# Shaping a minibinder against a PqqD family protein

The target was a PqqD family protein, or possibly one domain of it, from Gammaproteobacteria incertae sedis. Its binding site combined helical surfaces, rich in aromatic and aliphatic side chains, with two loops that each carried a glutamate.

Target sequence: MKMDLDKTKYFFRIVPFNAEGEQISVIDVLENFSANELDAWLGTVVALADGQHTVQELFDHLGGHYEAGPPESFETTLGSVFDRLLEAEVIRLGDEQVELPEYLAVPFNLQERETAIESMVSDGYITQEHLTKH

The starting binder had 84 residues and three helices: PSLRERLERLDRALREAHERFRASGGKSEEAAEELSRVASEAIAAIERFENSEEVESEEDRELIQEAHERFFQVLPAIVLYNFQ

Predicted complex (target, then binder):
Amino acid sequence: MKMDLDKTKYFFRIVPFNAEGEQISVIDVLENFSANELDAWLGTVVALADGQHTVQELFDHLGGHYEAGPPESFETTLGSVFDRLLEAEVIRLGDEQVELPEYLAVPFNLQERETAIESMVSDGYITQEHLTKH
Amino acid sequence: PSLRERLERLDRALREAHERFRASGGKSEEAAEELSRVASEAIAAIERFENSEEVESEEDRELIQEAHERFFQVLPAIVLYNFQ
């Protein structure tokens, strides 16, 4: 099974995330900031999705842990992880490095919630109407 | 010790090191360093056995597959600790 993933692109989060040790969750800002726990590989990619690395750089870093080089199943499995995150609109790809706003760059559970939300509204990431509706 | 016996020992050690790292909440530098060390030894043992002439039985192939799967499941812990 082949995936048409352009590994020359930079990958970056477009949703906030929580990080508690190894457990990574994504935050759904439109559903009252609910947290959705991710399995280990989905969470790892999300945690590393800072916009400063290409997909290829991540593949190379992870594959470098194999002395004889990674097996074919490694490429397929990691590609599927990316496909799932892209389809769910948790990450996005871009042609250039992306500097994330603080509310996407830093784990949300380590931020002052009110300050982060003010920044989201100020940037147009969410609207005040979404906040008052909940 | 045989290549199979070495793999069995290191695969068990990998499981135990991972459990100790998780028990620390993923925060212990000492547990992380041990996990990384054992993981490096485990993958080397997997690759050496699977590429050897000693692999003969379905049980051998099952051991190799299980060890590969465990190593793959441990990688996230190592990567997240070193990048965050």

All structures and binding outcomes here came from computational prediction, not from measurement. Each variant was built on the best design so far, called the template, and compared with it.

## A binder loop and the helices beside it

The first replacement was Glu56→Gly, and predicted affinity worsened. Neither residue at this binder loop position touched the target steadily. Elsewhere, binder His18 and Glu47 gained hydrogen bonds to target Glu22 and Glu67, respectively, while binder Phe72 lost its backbone bond to target Trp41. Glycine may have loosened the loop, but the contacts gave no clear explanation.

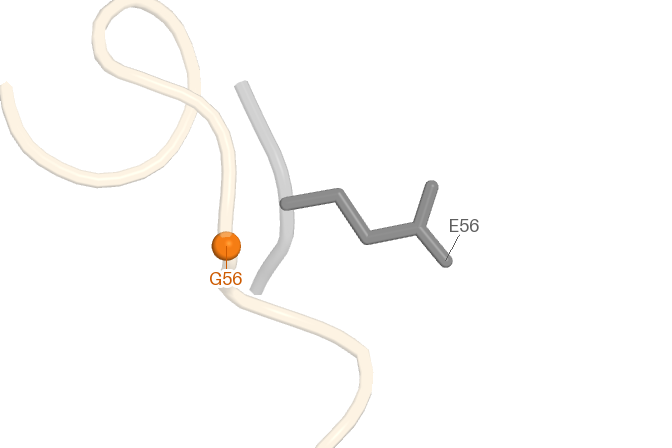
Glu56→Gly, with the old side chain gray and the new one orange; target residues, blue in these close-ups, are too distant to appear. Throughout, dashed lines are the polar contacts of just the one model drawn; the text goes by what most predictions agree on, which may be fewer bonds.

For Ala44→Lys, Glu47→Ile and Pro76→Met together, predicted affinity was severely compromised. The model could not place the binder reliably. In the template, Ala44 had grazed target Glu67, Glu47 had hydrogen-bonded to the backbone of target Ala68, and Pro76 had rested against target Ala40 and Trp41. Losing the polar side chain or the compact proline ring could have been costly.

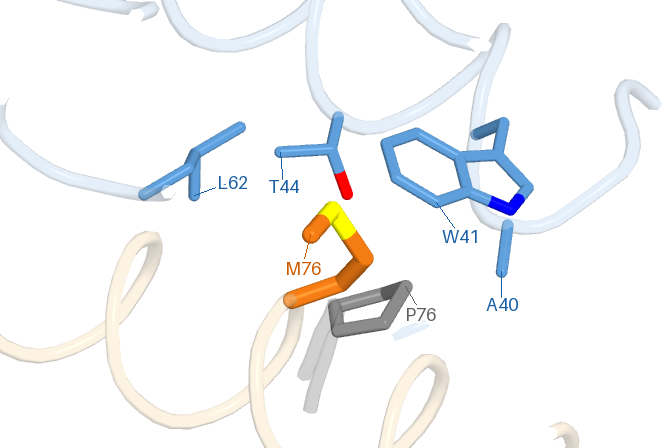
Pro76→Met beside target Ala40, Trp41, Thr44 and Leu62.

Bearing Ile43→Ala, Glu47→Val and Phe83→Ala, the binder was expected to bind far less strongly. No dependable complex emerged. The alanines shortened side chains that had covered target Tyr66 (from Ile43) and Leu48 and His61 (from Phe83), and valine has no hydrogen-bonding side chain. Any of these losses could have contributed.

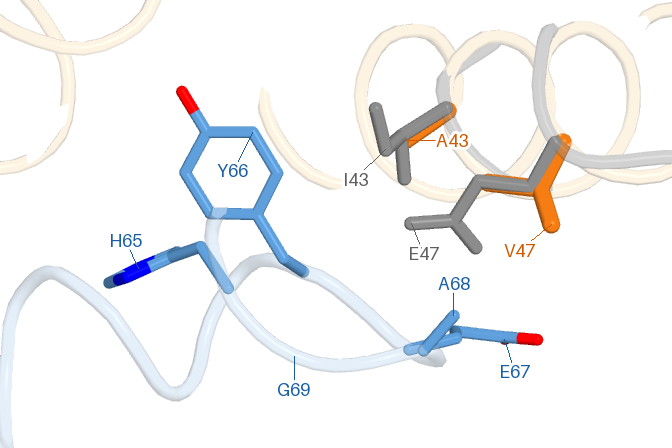
Glu47→Val and Ile43→Ala, laid onto the template's pose, near target His65 through Gly69.

## Helix 3 and the target's aromatic surface

The modelled affinity of the Phe72→Trp, Ala77→Arg variant sank far below the template's. Its position on the target was uncertain. Binder Phe72 had fitted against target Trp41 and Thr77, while binder Ala77 had just brushed target Glu22. Both replacements added bulk, so crowding was plausible, even though arginine's charge complements glutamate.

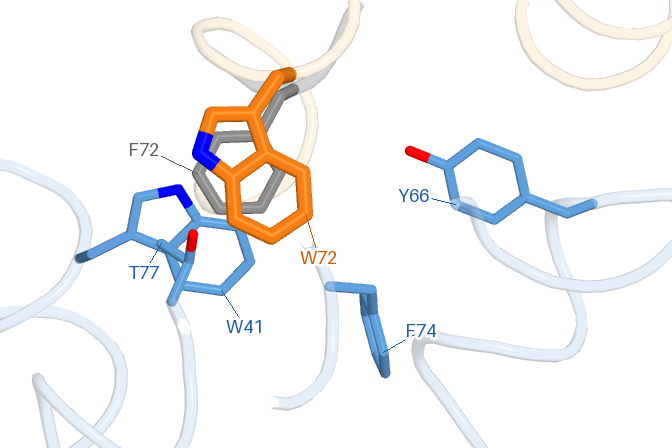
Phe72→Trp among target Trp41, Tyr66, Phe74 and Thr77.

Next came Leu75→Ile with Phe83→Arg, and predicted affinity improved. Binder Ile75 kept leucine's contacts with target Trp41, His65 and Tyr66. Arg83 stayed against target Leu48 but gave up His61. Arginine can lay its hydrocarbon stem on a nonpolar residue while its charged tip remains in water. Binder Glu47 also gained a bond to the target Glu67 backbone, and Leu80 reached target Glu22. Both replacements entered the template, their separate contributions unresolved.

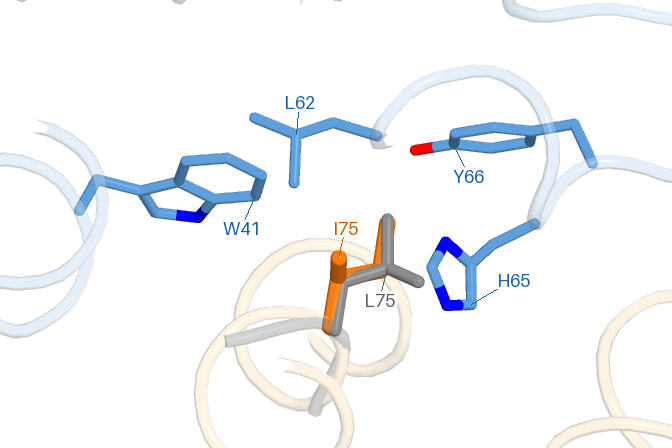
Leu75→Ile beside target Trp41, Leu62, His65 and Tyr66.

With Phe72→Gln alone, computed affinity was compromised. Binder Gln72 kept the backbone bond to target Trp41 and added a hydrogen bond to Tyr66, but lost the ring's packing against Trp41, Phe74 and Thr77. Binder Glu47 also lost its bond to target Glu67. A new hydrogen bond apparently could not repay the loss of buried nonpolar surface.

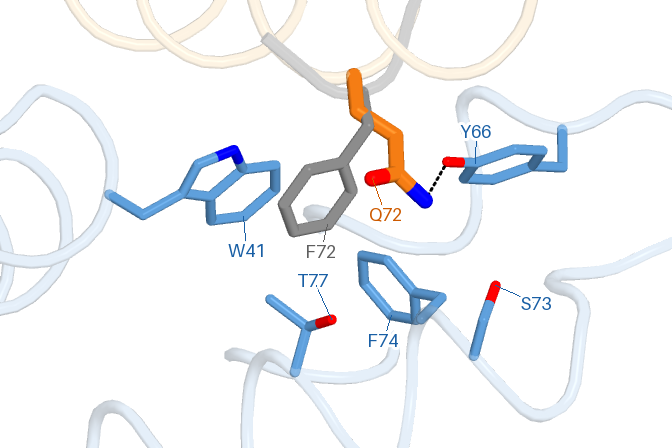
Phe72→Gln among target Trp41, Tyr66, Ser73, Phe74 and Thr77.

## The target's two acidic loops

Carrying Glu47→Val, Phe71→His and Leu80→Met, the binder was predicted to bind much more weakly. It had no reliable placement. Valine removed the group that had bonded to the backbone of target Glu67 and Ala68. Histidine made the ring facing target His65 and Tyr66 more polar, and methionine altered the contact with target Glu22. The damage could not be assigned to one position.

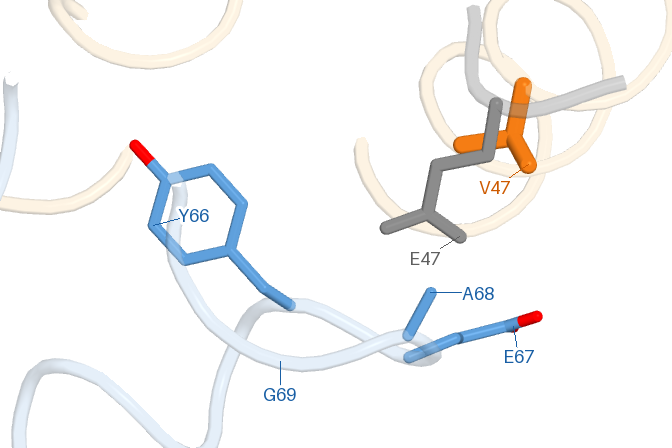
Glu47→Val, laid onto the template's pose, near target Tyr66, Glu67, Ala68 and Gly69.

The Gly26→Ser, Glu47→Gln, His68→Tyr variant rose above the template in predicted affinity. Binder Ser26 touched target Gly21 and hydrogen-bonded to Glu22, where glycine had made no steady contact. Gln47 removed a negative charge beside target Glu67 and extended the backbone bonding to Gly69. Tyr68 lay against target Tyr66 and Pro71, whereas histidine had only skimmed Tyr66. Binder His18 and Ala77 also engaged target Glu22. All three replacements were carried forward.

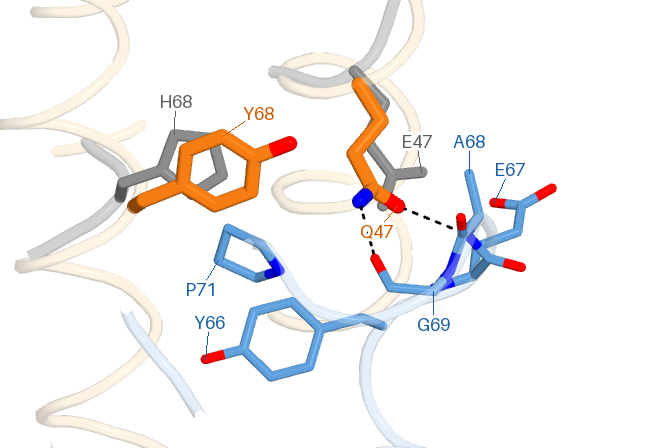
Glu47→Gln and His68→Tyr beside target Tyr66 through Gly69 and Pro71.

His18→Gln, Phe72→Met and Ala77→Val were tried together, and predicted affinity worsened sharply. The model found no trustworthy arrangement. Binder His18 had hydrogen-bonded to target Glu22, with Ala77 close against the same residue, where a branched valine might not fit. Methionine also replaced the flat ring facing target Trp41, Phe74 and Thr77 with a flexible chain.

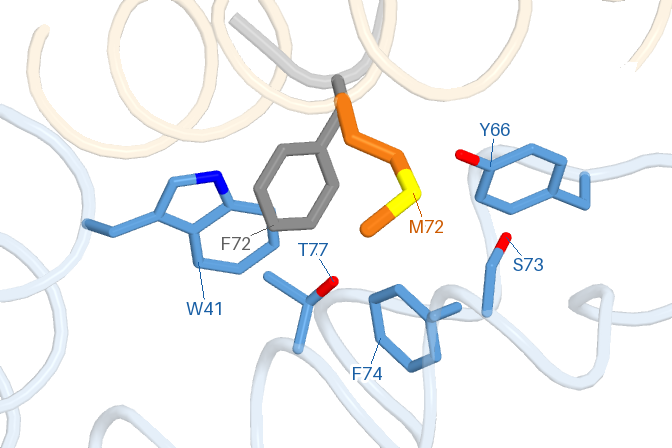
Phe72→Met among target Trp41, Tyr66, Ser73, Phe74 and Thr77.

Ser26→Leu, Gln65→Glu and Phe72→Met left expected affinity badly compromised. The complex was again uncertain. Leucine lacked the hydroxyl that had bonded to target Glu22, and binder Gln65 had only grazed target Ser73. Met72 was common to this variant and the previous one, making it a suspect, though it was never tested alone.

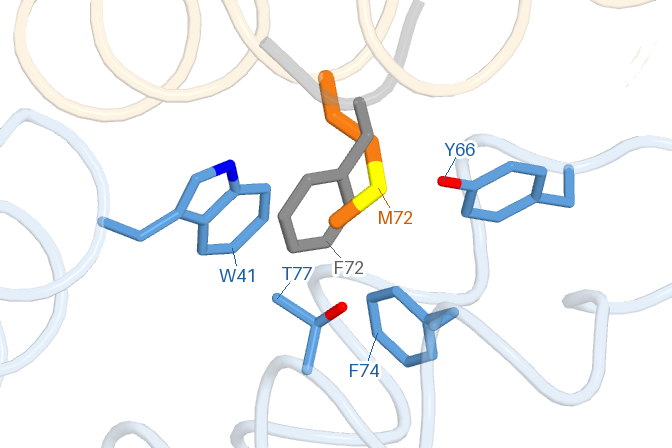
Phe72→Met beside target Trp41, Tyr66, Phe74 and Thr77.

Bearing only Gln47→Glu, the binder was predicted to bind less strongly. Glutamate kept the backbone bonds to target Glu67 and Ala68, but lost Gly69 and again placed like charges together at Glu67. Binder Tyr68 also lost contact with target Pro71. Because the two side chains are nearly the same size, this comparison pointed to chemistry: a neutral amide can both donate and accept hydrogen bonds without repelling an acidic neighbor.

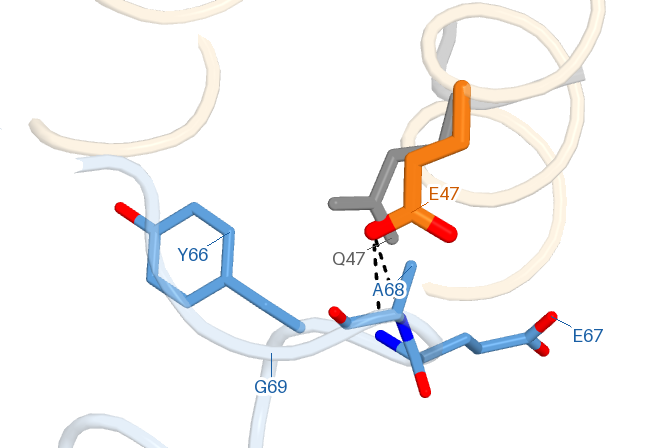
Gln47→Glu beside target Tyr66, Glu67, Ala68 and Gly69.

## Along helix 3 to its tip

The Ile75→Leu variant's computed affinity climbed above the template's. Both residues touched target Trp41, His65 and Tyr66, so the contacts did not explain the difference. Leucine generally suits a helix better than isoleucine, which branches next to the backbone. Leu75 returned to the template, and the result suggested that Arg83 had driven the earlier paired gain.

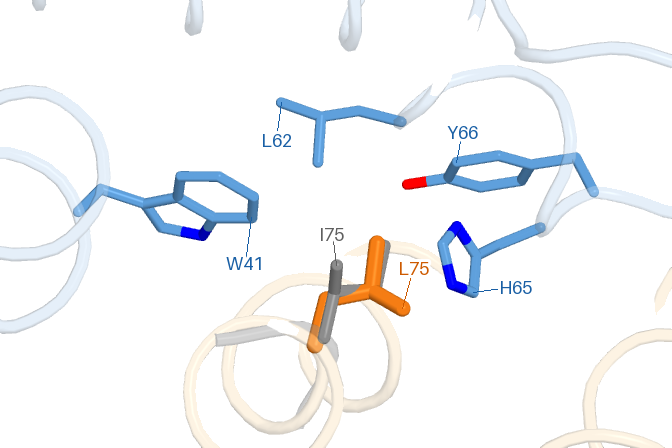
Ile75→Leu beside target Trp41, Leu62, His65 and Tyr66.

With Tyr68→Arg, Val79→Leu and Leu80→Arg, predicted affinity worsened greatly. The binder could not be positioned with confidence. Tyr68 had covered target Tyr66 and Pro71, Val79 had met target Leu62, and Leu80 had touched target Glu22 and Thr44. Two new charges and a longer side chain may have been too much for these packing positions.

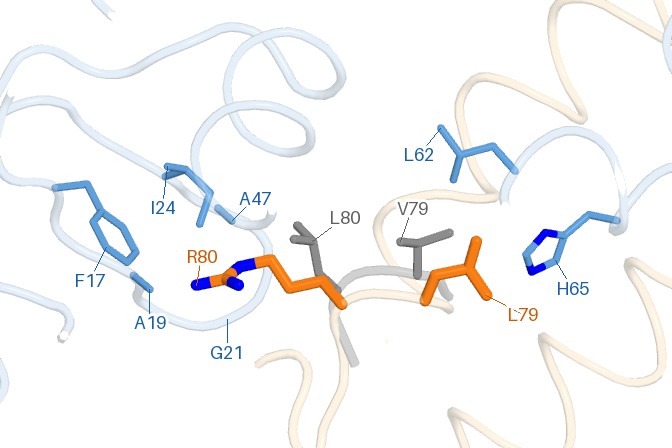
Leu80→Arg and Val79→Leu, laid onto the template's pose, near target Phe17, Ala19, Gly21, Ile24, Ala47, Leu62 and His65.

For Arg83→Phe alone, modelled affinity was compromised. Either binder residue touched target Leu48, so the contacts offered no explanation. Arginine may have suited the helix end better, or complemented the target's overall negative charge. The result supported its part in the earlier gain.

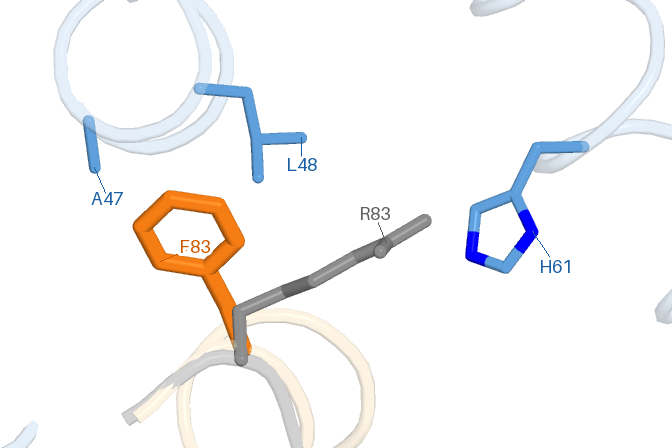
Arg83→Phe beside target Ala47, Leu48 and His61.

Bearing Pro76→Gln and Ala77→Lys, the binder was expected to bind far more weakly. No convincing binding mode remained. Pro76 had nestled against target Ala40 and Trp41, and Ala77 against target Glu22. Long polar side chains probably fitted this close approach poorly. As with arginine earlier, a positive charge at binder position 77 did not rescue the variant.

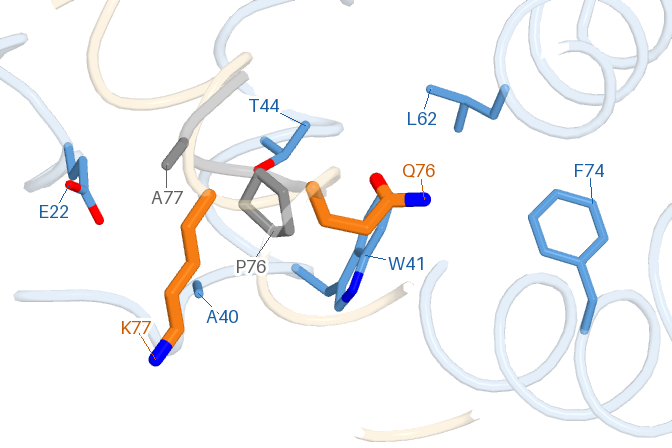
Pro76→Gln and Ala77→Lys, laid onto the template's pose, near target Glu22, Ala40, Trp41, Thr44, Leu62 and Phe74.

## The rim and center of the interface

The predicted affinity of the Gln47→Trp, Arg83→Leu variant fell far below the template's. Its placement was unreliable. Tryptophan's large ring was unlikely to reproduce glutamine's bonds along the backbone of target Glu67, Ala68 and Gly69, and leucine removed the charge beside target Leu48. Both positions had already lost ground in single replacements, so both may have contributed.

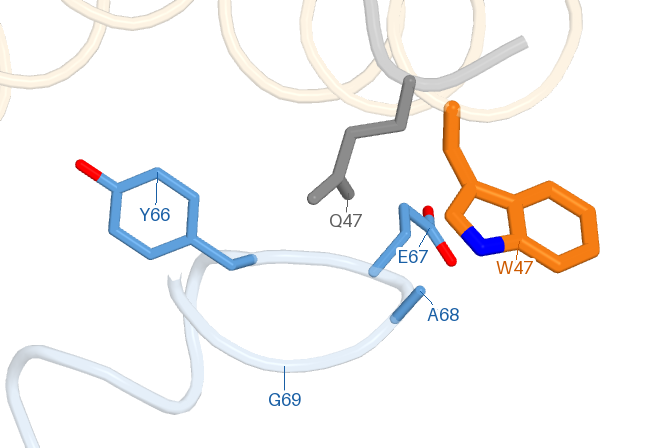
Gln47→Trp beside target Tyr66, Glu67, Ala68 and Gly69.

His18→Lys was paired with Ser26→Gly, and predicted affinity worsened markedly. The model settled on no dependable complex. Both original binder residues had hydrogen-bonded to target Glu22, and Ser26 had also touched Gly21. Earlier templates had tolerated Gly26, which cast suspicion on lysine or on the combination.

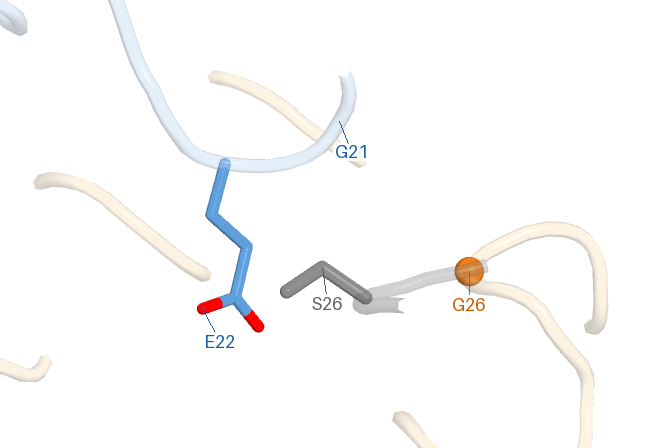
Ser26→Gly beside target Gly21 and Glu22.

Phe71→Asn, Phe72→Ile and Ile78→Met left computed affinity heavily compromised. Binder Asn71 only grazed target Tyr66, where phenylalanine had covered both His65 and Tyr66. Ile72 still touched target Trp41 but lost the backbone bond, along with Phe74 and Thr77. Position 78 remained marginal to target His65. Although binder Val79 gained target Thr44, His18, Ser26 and Gln47 each lost a contact with the target's loops. Removing both rings probably unsettled the whole interface.

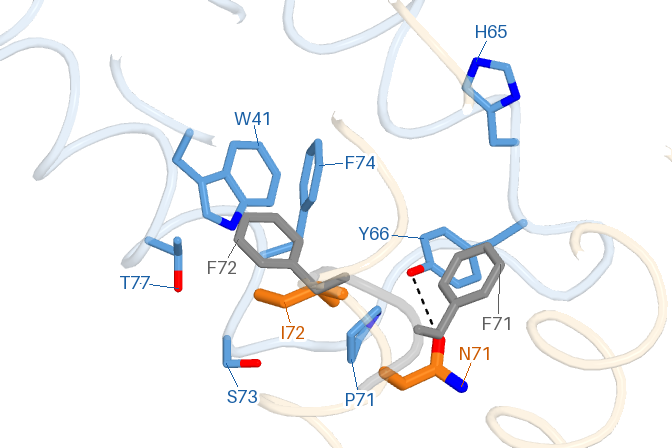
Phe72→Ile and Phe71→Asn among target Trp41, His65, Tyr66, Pro71, Ser73, Phe74 and Thr77.

## What this target wants from a binder

The best design was the template established by Ile75→Leu. It differed from the start by Gly26→Ser, Glu47→Gln, His68→Tyr and Phe83→Arg, and was predicted to bind far better, with a confidently modelled interface.

Its sequence: PSLRERLERLDRALREAHERFRASGSKSEEAAEELSRVASEAIAAIQRFENSEEVESEEDRELIQEAYERFFQVLPAIVLYNRQ

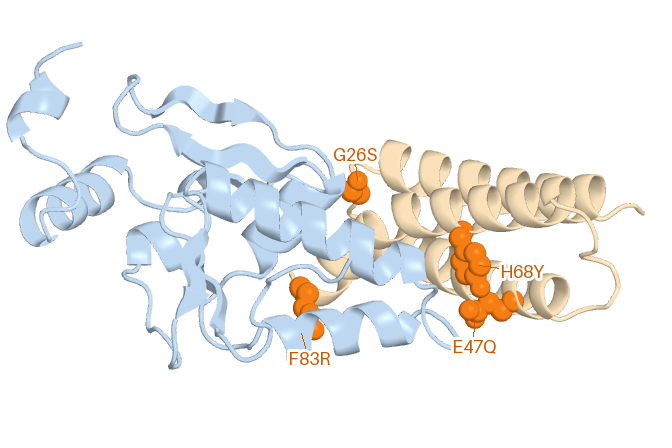
The final complex, with the target pale blue, the binder pale orange and side chains that differ from the start as orange spheres.

The predictions favored a nonpolar core on binder helix 3: Phe72 against target Trp41, Phe74 and Thr77, and Phe71 and Leu75 over target His65 and Tyr66. Binder Ile43 and Tyr68 added cover for target Tyr66, while Pro76, Val79 and Leu80 met target Ala40, Leu62 and Thr44, respectively.

Around that core, they favored neutral Gln47 along the target's Glu67–Gly69 backbone and Arg83 beside target Leu48. Target Glu22 was held by hydrogen bonds from binder His18 and Ser26, a salt bridge from Arg22, and packing from Phe21 and the small Ala77.

Single replacements gave the firmest warnings, with predictions disfavoring binder Glu47, Gly56, Gln72, Ile75 and Phe83. Combined replacements argued more tentatively against nonpolar residues at 47, larger side chains at 76 and 77, and any departure from phenylalanine at 71 or 72.